The starting design is an antibody Fv set against a VCBS repeat-containing protein from Nocardia, with both of its chains touching the target.

Target sequence: MVDPKELPAGPSAETVVAVGGWSARYARVLAIAGNGQHAFALVDTNGDGVEVDIDELFRDHDGRWLPGMSSGAGGSLVPAGHDAVCSVGYGEDWDGLRYAYGRGDRPGPGQVRVGGQRIAVTVEESGWWVWVRP

Starting design: VH: QVQLQQSDAELVKPGASVKISCKASGYTFTSYSIHWAKQKPEQGLEWIGYIVPIYGNAKYNEKFKGKATLTADKSSSTAYMQLNSLTSEDSAVYFCKRSYTDHWGQGTTLTVSS VL: DIQMTQSPASLSVSVGETVTITCRASENIGRFLAWYQQKQGKSPQLLVYAASILMDGVPSRFSGSGSGTQYSLKINSLQSEDFGSYYCQHYYNKLITFGGGTRLEIK

Every structure and binding effect described here is a computational prediction, not a measurement. Residues are numbered sequentially along each chain, without an antibody numbering scheme.

The heavy chain cradles a target loop carrying W94 and D95. Heavy-chain H35 and Y50 lie against the tryptophan, while heavy-chain S33 and S99 hydrogen bond to the aspartate. The light chain covers the target strand around P67 and S70 and reaches across to target G20.

## Heavy-chain positions 50 and 52

Does the heavy-chain Y50W/V52N variant lose affinity for the target? Yes, the predicted loss is large.

In the starting design, heavy-chain Y50 rests against target W94, and V52 against target D95. The variant cannot be placed reliably, so its contacts are unknown, though a bulkier ring may crowd the loop. The starting design remains the current lead.

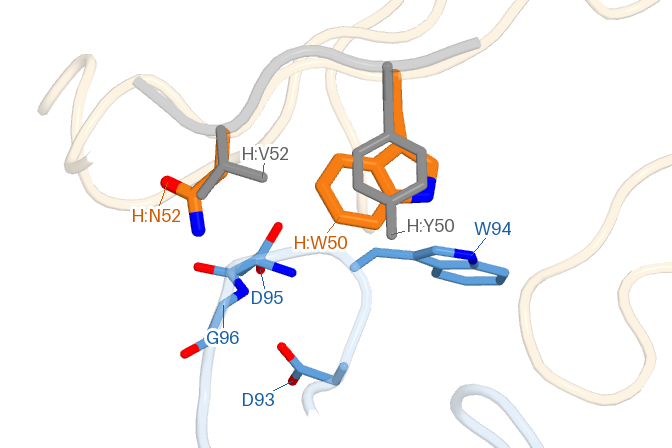
Heavy-chain Y50W/V52N is laid onto the starting pose near target W94 and D95, with old side chains in gray, new ones in orange and target residues in blue. In every panel, a dashed line is a polar contact in that particular model; the text counts only contacts that most of the models share.

## Two tyrosines

Would heavy-chain Y32K with light-chain Y49G make the binder better? Probably not; it looks worse.

Heavy-chain Y32 only grazes target D95, but light-chain Y49, a framework residue, hydrogen bonds to target R64 and leans on L66. No dependable binding arrangement emerges. Glycine may leave that patch uncovered, although the lysine could also be responsible.

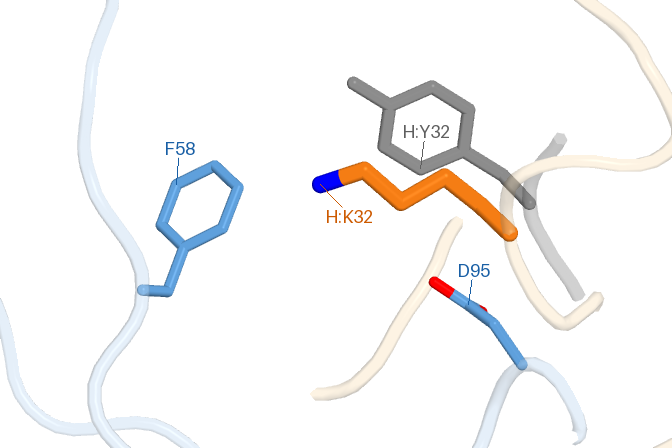
Heavy-chain Y32K is overlaid on the starting pose beside target F58 and D95.

## Heavy-chain positions 33 and 55

Does heavy-chain S33R/Y55F bring stronger binding than the current lead's? No, predicted binding weakens sharply.

Heavy-chain S33 hydrogen bonds to target D95 and the backbone of W94, while heavy-chain Y55 covers target G96. The variant's placement is uncertain. Arginine can pair with aspartate, but it may be too long for a spot where serine already reaches.

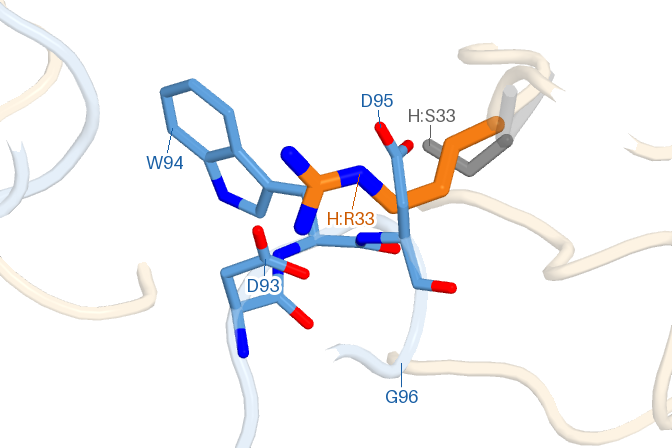
Heavy-chain S33R is superimposed on the starting pose beside target D93 through G96.

## Light-chain positions 28 and 92

Would light-chain N28P/Y92I help or hurt the interaction? It is predicted to hurt.

Light-chain N28 just brushes target W22, whereas light-chain Y92 lies against target D53 and S70 and hydrogen bonds to D53. There is no trustworthy structure to inspect, but isoleucine's side chain cannot make that bond, and proline might distort its loop.

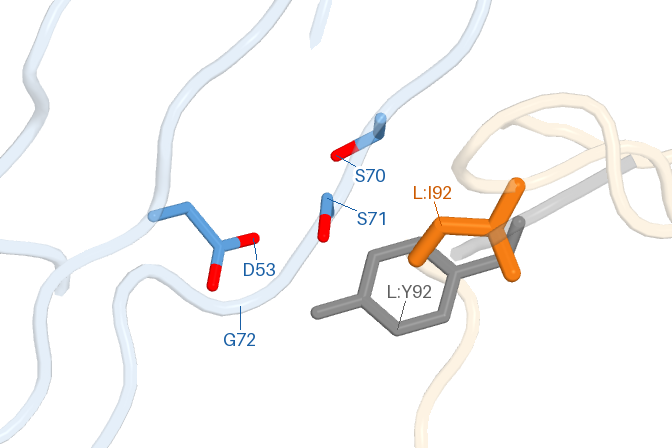
Light-chain Y92I is laid onto the starting pose near target D53 and S70.

## Neighbors in CDR-H3

With heavy-chain S99R/Y100L, would the binder hold the target more firmly? No, less firmly, according to the prediction.

Heavy-chain S99 hydrogen bonds to target D95. Its neighbor Y100 touches a broad target patch, including F58 and W94, and bonds to E56 and D93. The new contacts are unresolved, but leucine lacks tyrosine's flat face and hydroxyl, and arginine may crowd the loop.

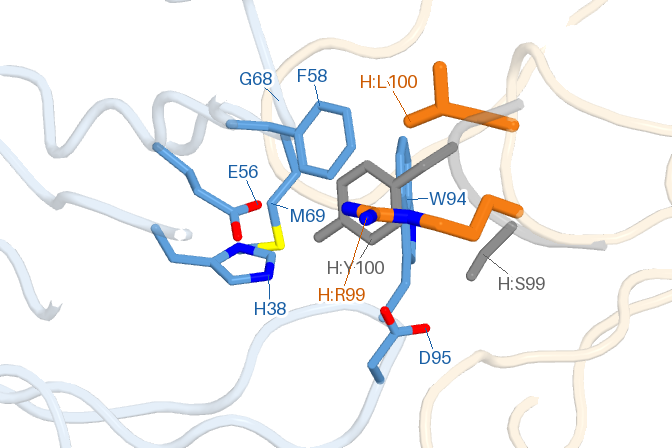
Heavy-chain S99R/Y100L is overlaid on the starting pose among target E56, F58, W94 and D95.

## Across the heavy-chain loops

If the heavy-chain S31D/P53T/T101P variant were made, would it lose its grip? No, its predicted grip tightens greatly, and it becomes the current lead.

Heavy-chain position 31 hardly meets target D95 before or after, and positions 53 and 101 make no lasting contact. Elsewhere, heavy-chain N57 gains a hydrogen bond to target E92, heavy-chain Y55 reaches target R98, and light-chain F32 meets target W22. Heavy-chain Y100 gives up its bonds to target E56 and D93.

Proline restricts the backbone, so removing one and adding another may reshape the loops. No single replacement can take the credit.

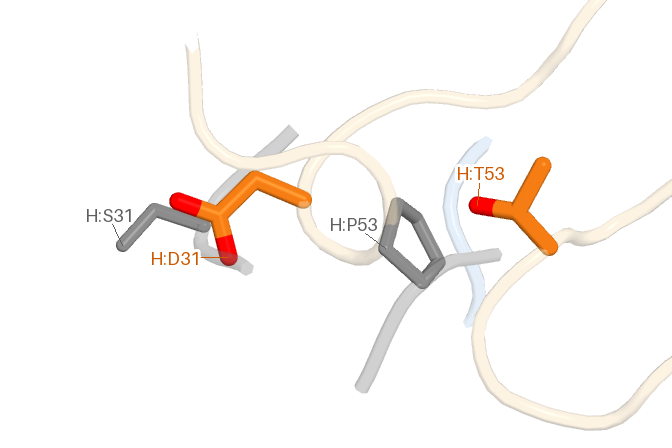
Heavy-chain S31D/P53T is shown with no target residue close enough to draw.

## A loop site and a framework site

Does heavy-chain Y55N with light-chain Y49I cost affinity? No, predicted affinity rises, and both replacements are carried forward.

In the lead they are applied to, heavy-chain Y55 contacts target G96 and R98 and bonds to R133. Asparagine instead hydrogen bonds to target E92, a natural partner for its amide. Light-chain Y49, by now touching target F58 and bonding to the P67 backbone, becomes an isoleucine that skims target L66. Tyrosine is evidently dispensable at light-chain 49, and isoleucine may preserve useful bulk that glycine lacks.

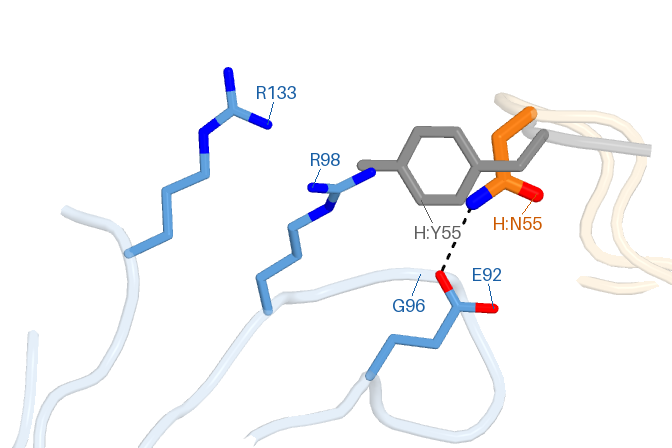
Heavy-chain Y55N appears with target E92, G96, R98 and R133.

## Within CDR-L3

Would light-chain Y91F/L95T improve the binder? Probably, yes; it is predicted to bind better and becomes the current lead.

Light-chain Y91 sits only loosely against target P67, G68 and W94. Phenylalanine settles onto P67 and G68, perhaps because a ring without a hydroxyl fits this largely nonpolar spot better. Light-chain position 95 grazes target W94 either way. Heavy-chain Y100 also gains contact with target L66 and D60, including a hydrogen bond to the latter.

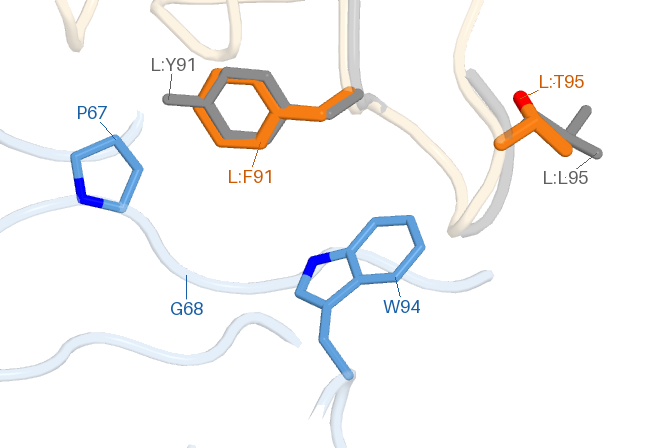
Light-chain Y91F/L95T is shown beside target P67, G68 and W94.

## Neighbors in CDR-L1

Does light-chain R31E/F32P strengthen binding? No, computed binding is far weaker.

Light-chain R31 lies along target G20 and G21, bonding backbone to backbone with G20. Light-chain F32 spans target G20, W22, P67 and S70. The variant finds no convincing position on the target. Proline removes the aromatic ring and may bend the neighboring backbone, and the charge reversal could contribute too.

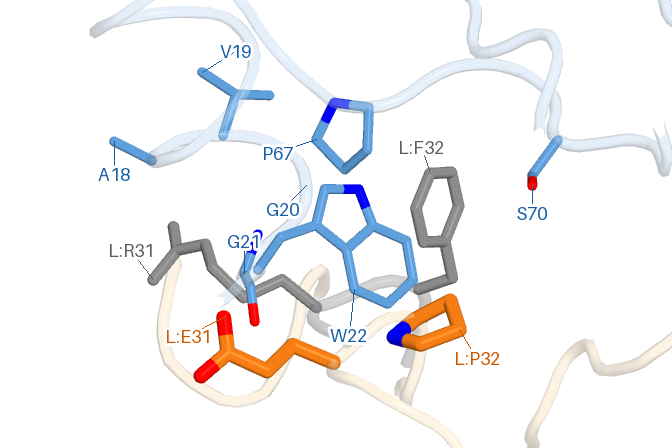
Light-chain R31E/F32P is laid onto the current lead's pose near target G20, W22, P67 and S70.

## Two serines

Would heavy-chain S33G/S99N help or hurt? Neither, really: predicted binding is about the same, so the current lead stays.

Heavy-chain G33 keeps the backbone bond to target D95 but loses serine's side-chain bonds to the loop. Heavy-chain N99 still bonds to target D95 and now presses against it and W94, while light-chain F32 picks up target D55. These gains and losses may cancel.

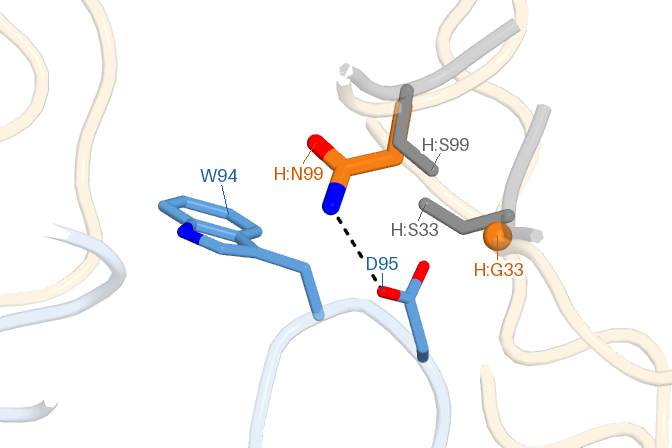
Heavy-chain S33G/S99N appears beside target W94 and D95.

## Three loops on two chains

Given heavy-chain D31N/V52L and light-chain F32R, would the binder hold on more firmly? No, its modelled hold is weaker.

Heavy-chain position 31 stays marginal, and heavy-chain L52 meets target D95 and G96 more closely than valine does. Light-chain R32 forms a salt bridge with target D55 and bonds to the E56 and G68 backbone, but abandons G20 and W22. Heavy-chain N55 and N57 also lose their bonds to target E92. The new contacts apparently fail to repay those losses.

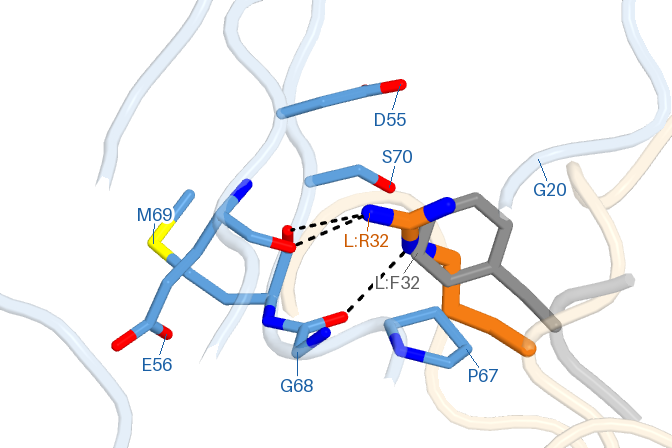
Light-chain F32R is shown with target G20, D55, E56, P67, G68 and S70.

## Two added hydroxyls

If heavy-chain V52T and light-chain F91Y were combined, would the grip loosen? Yes, it is expected to.

Where valine only brushes the target loop, heavy-chain T52 bonds to the target W94 backbone and touches D95. Light-chain Y91, however, eases away from target P67 and G68, and heavy-chain Y100 loses target D60 and L66. This mirrors the light-chain Y91F/L95T result and suggests that phenylalanine is preferred, though neither variant tests it alone.

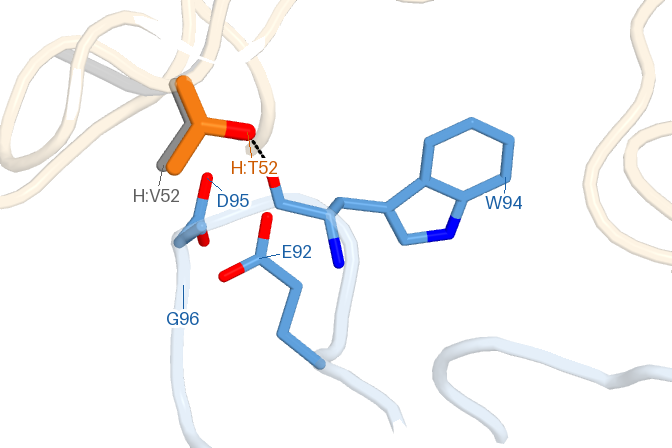
Heavy-chain V52T appears with target E92, W94, D95 and G96.

## Three positive charges

Does heavy-chain N57R/Y100K with light-chain F32K lose affinity? Yes, predicted affinity falls steeply.

Each new side chain finds a salt bridge: heavy-chain R57 with target E92, heavy-chain K100 with target D93 and D95, and light-chain K32 with target D55. Yet the former rings' contacts with target D60, L66, G20, W22 and S70 disappear. Heavy-chain N55 loses its bond to target E92, and light-chain D56 approaches the like-charged target D62. Charged groups must shed water to pair, which may make them poor substitutes for fitted rings.

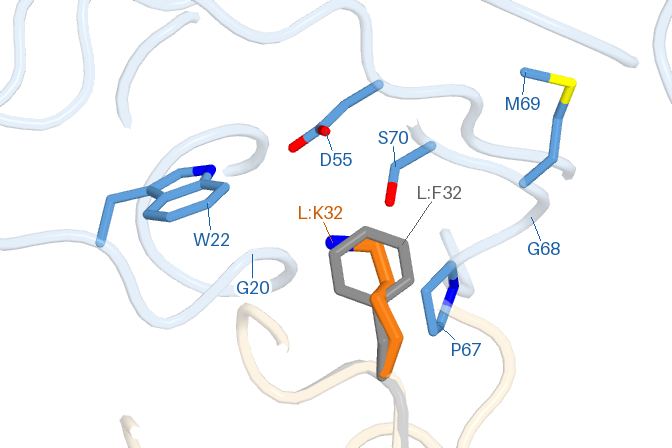
Light-chain F32K is shown among target G20, W22, D55, P67 and S70.

## Exchanging aromatic rings

Would heavy-chain Y100W with light-chain Y92F make a better binder? Probably not; the prediction is worse.

Heavy-chain W100 still covers target F58 and L66 but loses D60 and the hydrogen bond to it. Light-chain F92 keeps tyrosine's neighbors but cannot bond to target D53. Heavy-chain H35 and light-chain I96 also slip off target W94. One or both hydroxyls probably matter.

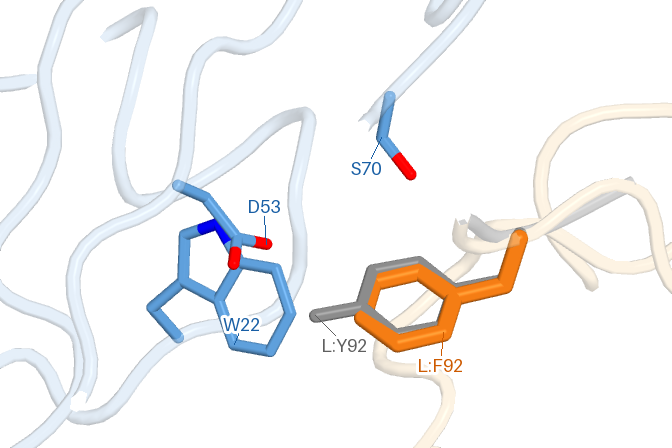
Light-chain Y92F appears beside target W22, D53 and S70.

## What this target wants

The best design carries heavy-chain S31D/P53T/Y55N/T101P and light-chain Y49I/Y91F/L95T. It is predicted to bind far better than the start, and its interface is modelled with confidence.

Final design: VH: QVQLQQSDAELVKPGASVKISCKASGYTFTDYSIHWAKQKPEQGLEWIGYIVTINGNAKYNEKFKGKATLTADKSSSTAYMQLNSLTSEDSAVYFCKRSYPDHWGQGTTLTVSS VL: DIQMTQSPASLSVSVGETVTITCRASENIGRFLAWYQQKQGKSPQLLVIAASILMDGVPSRFSGSGSGTQYSLKINSLQSEDFGSYYCQHFYNKTITFGGGTRLEIK

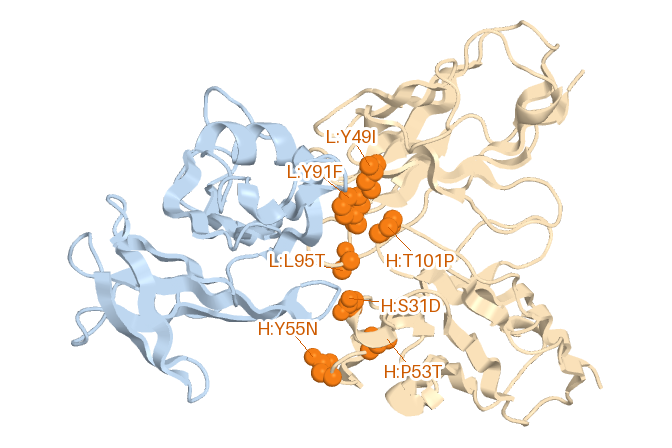
The whole final complex shows the target in pale blue and the binder in pale orange, with side chains that differ from the start as orange spheres.

Around the target loop, the predictions favor heavy-chain H35 and Y50 and light-chain I96 enclosing target W94. Compact hydrogen-bonding residues at heavy-chain 33 and 99 suit target D95, although glycine at 33 is tolerated alongside asparagine at 99. Asparagines at heavy-chain 55 and 57 suit target E92. The heavy-chain D31/T53/P101 combination is favored despite making almost no contact.

Along the target strands, the predictions favor aromatic rings. Phenylalanines at light-chain 32 and 91 cover target P67, while tyrosines at heavy-chain 100 and light-chain 92 offer hydroxyls to target D60 and D53, respectively. Light-chain N93 and K94 add backbone pairing with target S70.

Since replacements always come in groups here, the warnings are inferences. The predictions argue against arginine at heavy-chain 33 or 99, against disturbing heavy-chain Y50 and V52, and against stripping light-chain 49 to glycine. Above all, they discourage trading the rings at light-chain 32 and heavy-chain 100 for positive charges, however inviting the target's acidic surface looks.